The surface covered by this nanobody lay on mitochondrial branched-chain-amino-acid aminotransferase 1 (BCAT1) of Arabidopsis thaliana. It was formed by helices bearing both charged and aliphatic side chains, together with a strand and neighbouring loops. Nothing was measured in the laboratory; all structures and effects on binding were computed.

Target sequence: KIWGFRMHGTKAAASVVEEHVSGAEREDEEYADVDWDNLGFSLVRTDFMFATKSCRDGNFEQGYLSRYGNIELNPAAGILNYGQGLIEGMKAYRGEDGRVLLFRPELNAMRMKIGAERMCMHSPSVHQFIEGVKQTVLANRRWVPPPGKGSLYLRPLLFGSGASLGVAAASEYTFLVFGSPVQNYFKEGTAALNLYVEEVIPRAYLGGTGGVKAISNYGPVLEVMRRAKSRGFSDVLYLDADTGKNIEEVSAANIFLVKGNTIVTPATSGTILGGITRKSIIEIALDLGYKVEERSVPVEELKEAEEVFCTGTAAGVASVGSITFKNTRTEYKVGDGIVTQQLRSILVGIQTGSIQDTKDWVLQIA

Starting nanobody: EVQLLESGGGEVQPGGSLRLSCAASGFTFSKYDISWYRQAPGKQREWVSTIFGARSTNYAESVKGRFTISRDNAKNTLYLQMSSLRAEDTAVYYCAAGYDKHHTDHWGQGTLVTVKP

The two are predicted to dock like this:
């Protein structure tokens, strides 16, 4: 029920147009009018978004729901001029039993706080972050896809909204949460990915922001990814900036190699995002008895892998069918009966409630 | 104020056992991955073991089967039970808490373990 959400009164800074949320005339509608069988990963506007702001002292207001809509920014806002902004990505799932579930939302909150420290920003508390996400999902409940038809992708967004000239931290920060129903992140759907190793342009370097989910990390990825896609590849696999010899990650996903009973992933040593799916897959693999190695991974090791897969909140666990390095294409096992599928099935089962959550990873919100 | 305080180090004969403890205060212990690291003289600090959430654990190959990591969230305490100790296990042992192995927010001051040759 939307009725009773508290409003903070006046318009939040230049960032969001404040609106009161009246009782929704459509509360009894179970599902929005969406073709649930043909979802991709394109924006579908939902009913509501959550917003709050902070002042220079770092405290965030309680926040409020408003109708999904545009935000207003001063031209001198820190996000527009200095890129002072962070995103998160998470999903709400509808289980077969009707529950609405979040997966490890405290990790998203903690990761935003880590990023905020790196970017000299104030961040909402873990509690405020999760409360904002809960309110967003509940207000948009009809937009959470039916079981088996996808998920509600949630975009917590934190940015410097205060106006300033000169290179300085913003005087005010805005925290927003909005959602969109989604299904396939890659156009290949459930088909295996084909990656190209990018040797010239790194995604990240020591001292940069590649270890946090800064908005400014994603603009530089676009050109490289576009060129790879124009050549028929799904995405690129980056190498480390220091040596050019070790694999790191793809554009927006972590990577894993399967070598017998050993699962290997590059360490998150400051240049690789600590993915929540990555972290979860490591824990699942350990429980299943696999050896898990987080370390530097020479690019030549790709030839030794039996399977390769990518992990991310948007992509889930995606099989890699091939990787092209220089003029050599290496192919990997895909399909049913492989380690990748075993791990994917367990993760998705926990996320959707079809497998008992013995790890206390799932938060039920409805 | 955040603190991690290790204890339980000492001298032991090869094949012996020790139990290290790490008392945590000033932060929400149950929300962090908790790890042990060690540093022998003249060597780089190396990861030993991590305990995640409720039950998942992972170990460096050099200690697997000999060391057991555990946590008591009610007491905000991390443990490392070491058995079948070898000379190469001689090091200062540190506990650490963070989001993951690479985002370590808090370190202890360390406790020395010496395995006599």

Residues are numbered sequentially along each chain, not by an antibody scheme. In the starting model, the binder's Asp33 formed a salt bridge with target Lys279, its Phe52 rested on target Glu283 and Leu286, and its Tyr99 lay against target Leu107, Arg111, Ile114 and Gly274. Each round altered the baseline, meaning the best design up to that point, and was compared with it. All substitutions were in the binder.

## Round 1: Position 53

Gly53Ser, in CDR2, left predicted affinity about the same and was not kept. Glycine had made no steady contact with the target, and serine only grazed target Arg104, probably too lightly to matter.

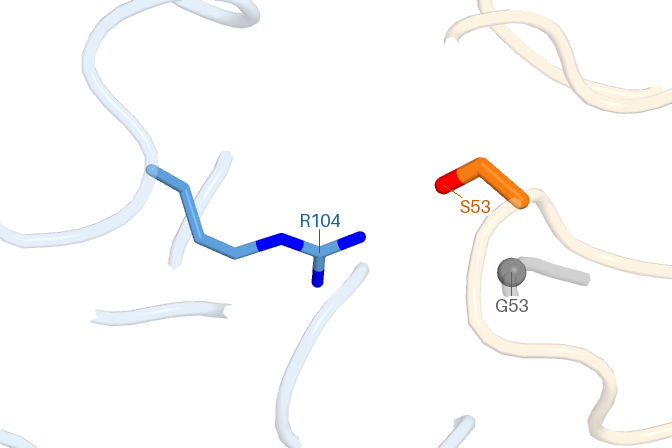
Gly53Ser beside target Arg104, with the old residue in gray, the new side chain in orange and the target in blue. Each close-up shows one of several predicted models, with close polar atoms joined by dashes; only those that persist from model to model count as bonds in the text.

## Round 2: Position 102

His102Gln, in CDR3, came out level in the prediction, so the baseline stood. Glutamine retained histidine's packing against target Thr268 and also reached Ser269. Elsewhere, polar contacts were both gained and lost, and may have offset one another.

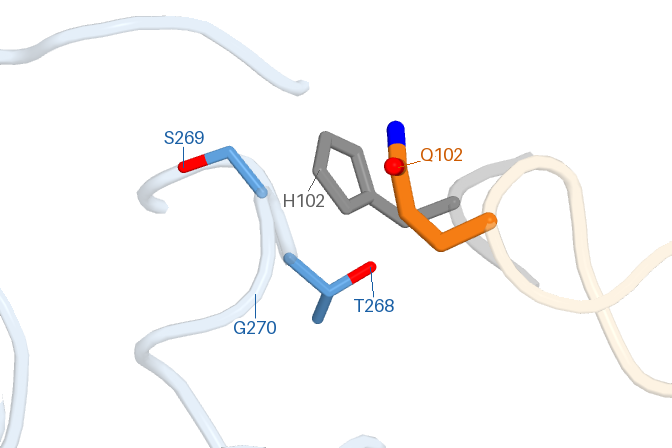
His102Gln with target Thr268, Ser269 and Gly270.

## Round 3: Position 53

Gly53Thr was predicted to boost binding and entered the baseline. Where glycine had no steady partner, threonine brushed target Arg104 and Glu283, while binder His103 gained a hydrogen bond to the backbone of target Gly211. Since serine had not helped, threonine's extra methyl group may have improved the fit or steadied the loop, although such light contacts explain little.

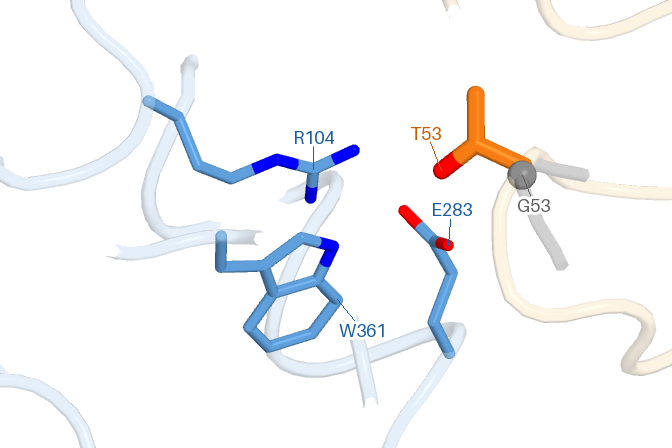
Gly53Thr with target Arg104, Glu283 and Trp361.

## Round 4: Positions 33 and 101

With Asp33Trp + Lys101Gln, predicted affinity fell sharply, and the pair was discarded. Binder Asp33 in CDR1 and Lys101 in CDR3 had formed salt bridges with target Lys279 and Glu294, respectively. The variant could not be placed reliably on the target. Either lost charge, or tryptophan's bulk, could have been responsible.

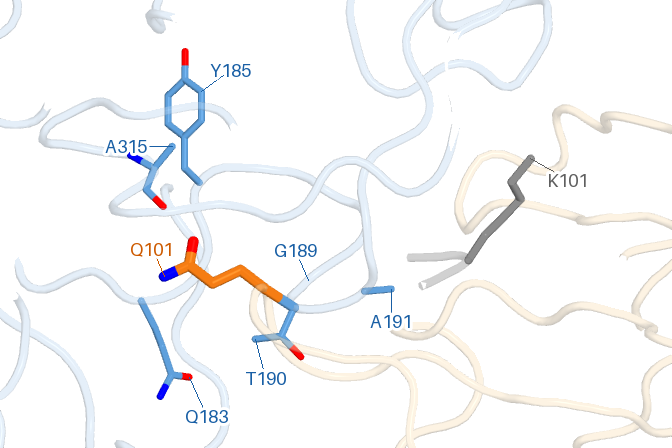
Lys101Gln near target Gln183, Tyr185 and Thr190, with the baseline overlaid on the variant's pose.

## Round 5: Positions 58 and 102

Asn58Ile + His102Tyr came out far behind in the prediction and was dropped. In CDR2, Asn58 had touched target Leu286 and hydrogen-bonded to the backbone of target Val292, a bond that isoleucine's side chain cannot make. Binder His102 had bonded to the target backbone at Thr268 and Gly270. No dependable pose emerged, and the two effects could not be separated.

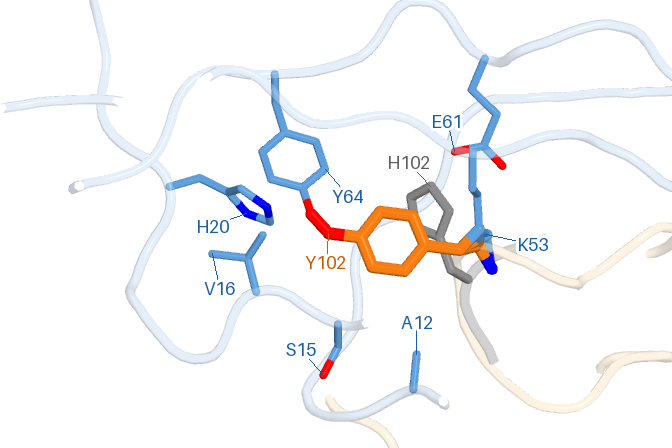
His102Tyr near target His20, Lys53 and Tyr64, with the baseline overlaid on the variant's pose.

## Round 6: Position 102

His102Asn made no appreciable difference to predicted binding, and histidine stayed. Asparagine hydrogen-bonded to both the backbone and side chain of target Thr268 but gave up histidine's contacts with Ser269 and Gly270. Together with the glutamine result, this suggested that several medium-sized polar residues could serve here.

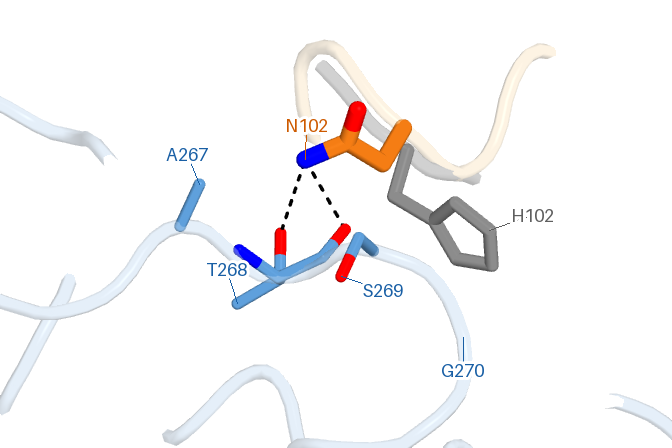
His102Asn with target residues Ala267 to Gly270.

## Round 7: Positions 31 and 101

Lys31Leu + Lys101Arg was expected to enhance affinity greatly, and both substitutions were carried forward. In CDR1, Lys31 had lacked a steady partner, whereas leucine settled against target Glu106 and Met110, the latter a natural match for a nonpolar side chain. At binder position 101, lysine's salt bridge with target Glu294 gave way to a hydrogen bond from arginine to that residue's backbone. Either change, or both, could account for the gain.

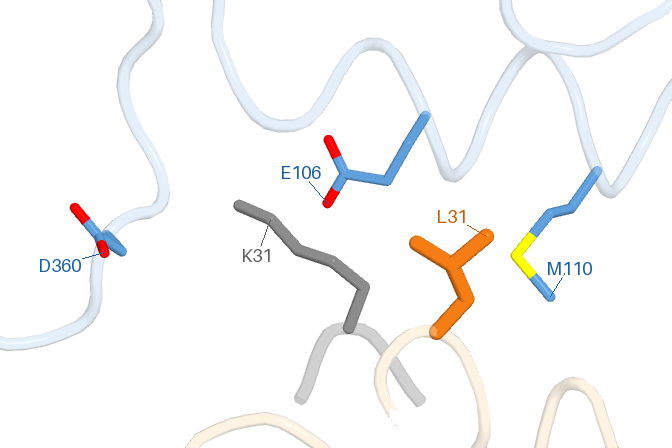
Lys31Leu with target Glu106, Met110 and Asp360.

## Round 8: Position 101

Arg101Gln was predicted to diminish binding severely and was rejected. Arginine had bonded to the backbone of target Glu294; with glutamine, the binder's placement became uncertain. Because glutamine can also donate hydrogen bonds, the missing property was probably reach or positive charge.

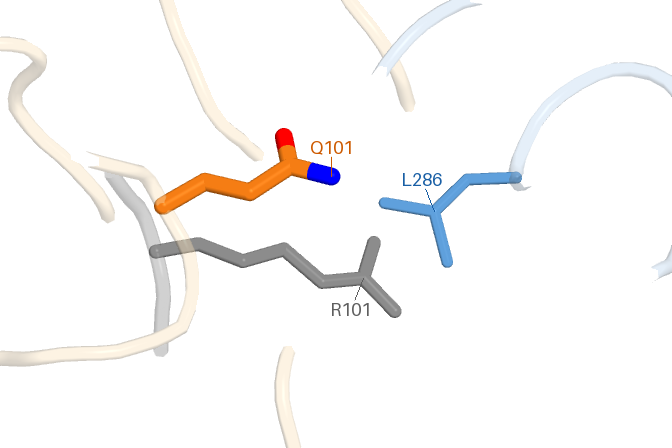
Arg101Gln near target Leu286, with the baseline overlaid on the variant's pose.

## Round 9: Position 99

The Tyr99His variant was expected to be a much weaker binder, so tyrosine remained in CDR3. It had lain against target Leu107, Arg111, Ile114, Gly274 and Lys279, hydrogen-bonding to the Gly274 backbone and, through its own backbone, to Lys279. Histidine yielded no trustworthy pose. Its smaller, more polar ring presumably could not span the same surface.

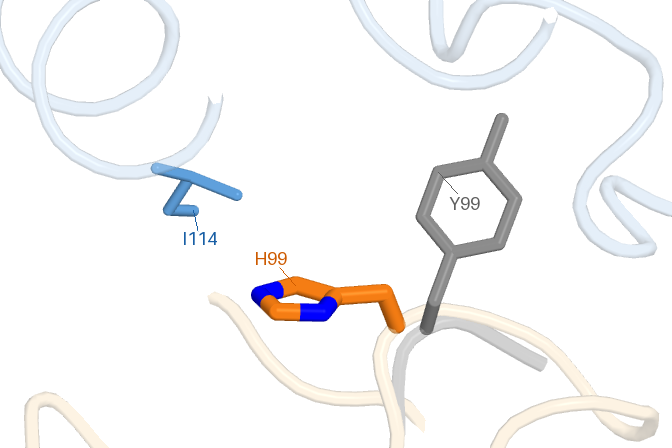
Tyr99His near target Ile114, with the baseline overlaid on the variant's pose.

## Round 10: Position 101

After Arg101His, predicted affinity fell steeply, and arginine was retained. A complex with a hydrogen bond to the backbone of target Glu294 again gave way to an ill-defined one. Histidine is shorter than arginine and mostly uncharged, which supported the inference that a long, positive side chain suited this acidic neighbour.

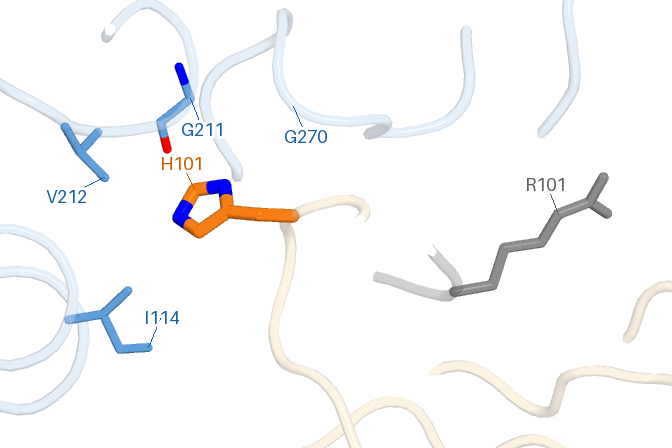
Arg101His near target Ile114, Val212 and Gly270, with the baseline overlaid on the variant's pose.

## Round 11: Position 52

Phe52Tyr, in CDR2, came out slightly ahead in the prediction and was adopted. The ring still rested on target Ile282, Glu283 and Leu286, while the added hydroxyl hydrogen-bonded to target Glu294. Binder residues 53, 54 and 56 also gained hydrogen bonds to target Glu283, though binder Tyr99 lost touch with target Leu107. The small benefit plausibly came from adding polar contacts while preserving the ring's packing.

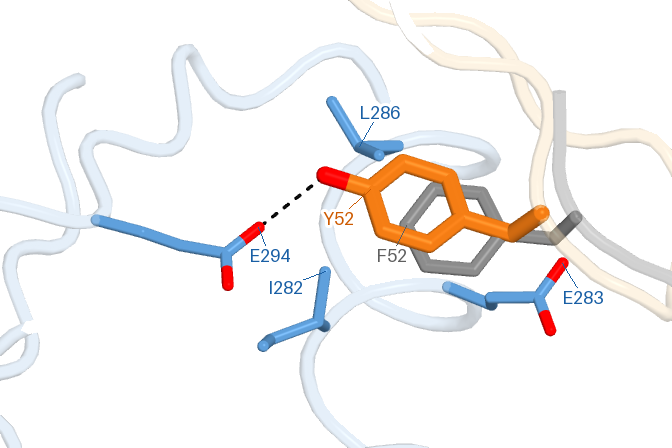
Phe52Tyr with target Ile282, Glu283, Leu286 and Glu294.

## Round 12: Positions 33 and 54

Asp33Leu + Ala54Gln was expected to reduce affinity greatly and was set aside. Leucine could not preserve the salt bridge with target Lys279, and glutamine added bulk in CDR2 where alanine had fitted against target Lys359 and Trp361. The variant had no well-defined binding mode. As in round 4, a second substitution obscured the cost of losing binder Asp33.

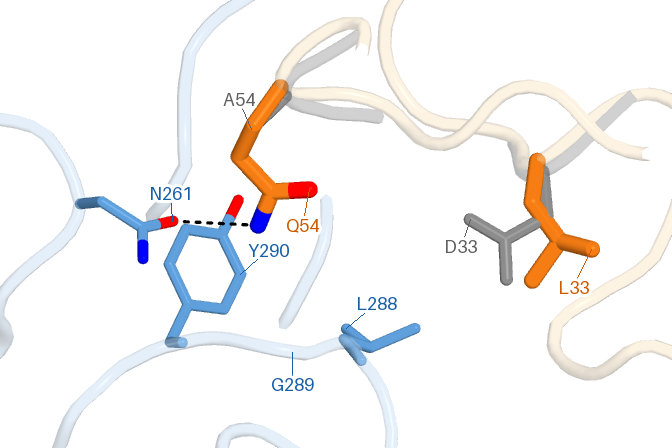
Asp33Leu + Ala54Gln near target Asn261, Leu288 and Tyr290, with the baseline overlaid on the variant's pose.

## Round 13: Positions 54 and 102

Ala54Tyr + His102Thr came out far behind in the prediction, leaving the baseline unchanged. The pose shifted: binder Tyr54 left alanine's site by target Lys359 and Trp361, packed against target Ile282, Glu283 and Leu286 in place of binder Tyr52, and hydrogen-bonded to target Glu294. Binder residue 102 moved from target Ala267 and Glu294 to Ser269. The new ring may have been too large for alanine's site, although threonine could also have contributed.

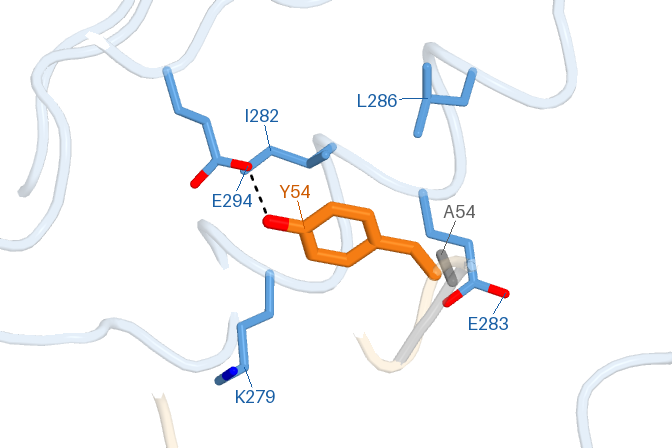
Ala54Tyr near target Ile282, Glu283, Leu286 and Glu294, with the baseline overlaid on the variant's pose.

## Round 14: Position 53

Thr53His was predicted to diminish binding and was not kept. Threonine had by now hydrogen-bonded to target Arg104 and Glu283, but histidine held only Arg104. Binder Arg101 also lost its contacts with target Glu294, suggesting that the larger side chain disturbed the fit beyond its own loop.

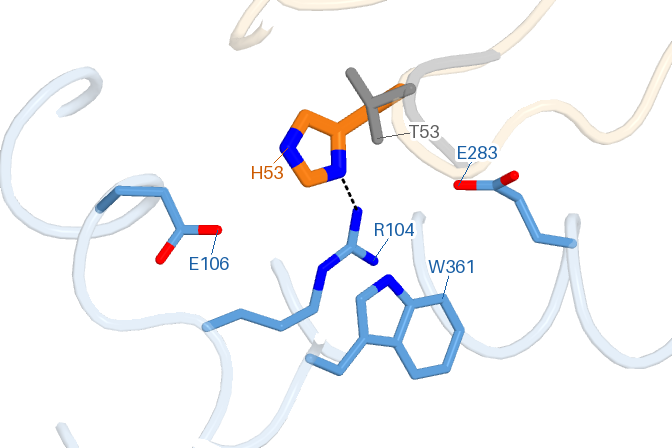
Thr53His with target Arg104, Glu106, Glu283 and Trp361.

## Round 15: Positions 54 and 55

With Ala54Gly + Arg55Lys, predicted affinity rose slightly, and the pair joined the baseline. Glycine gave up alanine's packing against target Lys359 and Trp361, kept the backbone hydrogen bond to Glu283 and added another to Lys359. Binder Lys55 bonded through its backbone to target Glu283, which arginine had only skimmed. Binder Ser56 gained a bond to target Lys359, while binder Thr53 lost its bond to target Glu283. The loop may have settled more snugly, but neither substitution was tested alone.

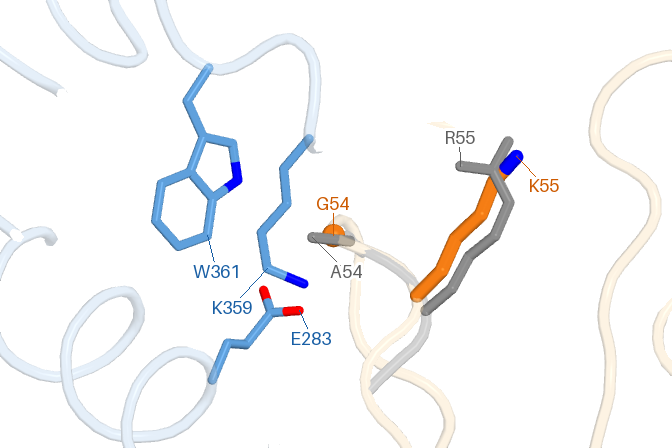
Ala54Gly + Arg55Lys with target Glu283, Lys359 and Trp361.

## Round 16: Positions 52 and 99

Tyr52Lys + Tyr99Leu was expected to give a far weaker binder and was discarded. Binder Tyr52 had covered target Ile282, Glu283 and Leu286, and binder Tyr99 the patch around target Met110, Arg111 and Ile114. No reliable complex was obtained without them. Neither replacement offered a flat ring or a hydroxyl, so both packing and hydrogen bonding probably suffered.

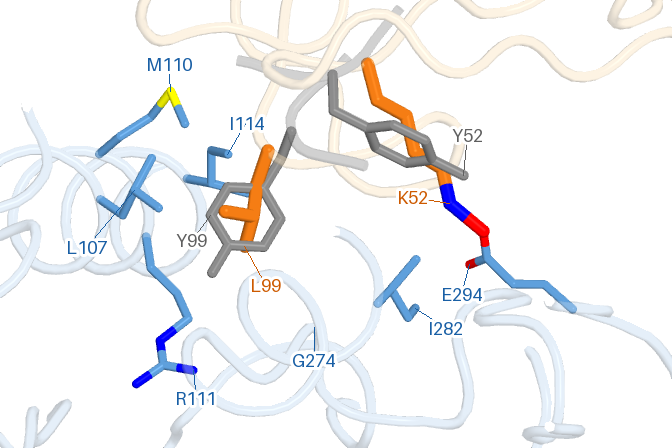
Tyr52Lys + Tyr99Leu with target Met110, Arg111, Ile114, Gly274, Ile282 and Glu294.

## What the predictions favored

The best design overall was the baseline set in round 15, Lys31Leu + Phe52Tyr + Gly53Thr + Ala54Gly + Arg55Lys + Lys101Arg. It came out far ahead of the start in the prediction, with a confidently modelled interface.

Final sequence: EVQLLESGGGEVQPGGSLRLSCAASGFTFSLYDISWYRQAPGKQREWVSTIYTGKSTNYAESVKGRFTISRDNAKNTLYLQMSSLRAEDTAVYYCAAGYDRHHTDHWGQGTLVTVKP

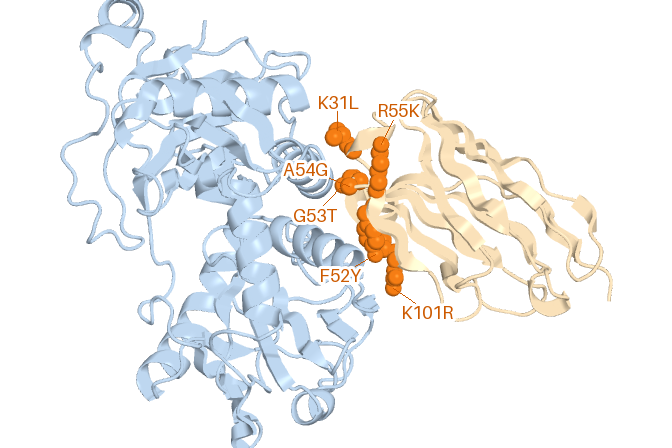
The whole final complex, with the target in pale blue, the binder in pale orange and side chains that differ from the start as orange spheres.

The predictions favored tyrosines at binder positions 52 and 99, each combining packing against a helix with a hydrogen bond, and a long, positive side chain at 101 beside target Glu294. Leucine at 31 was favored jointly with arginine at 101. Binder Asp33, opposite target Lys279, and binder Asn58, on the target strand, appeared worth preserving, though neither was changed alone.

In CDR2, the preference was for threonine at 53 and a very small residue at 54, with the loop's backbone hydrogen-bonding to target Glu283. Binder position 102 accepted histidine, glutamine or asparagine about equally. The predictions argued against histidine at 53 or 99, against shorter, neutral residues at 101 and, less certainly, against bulk at 54 or loss of the negative charge at 33.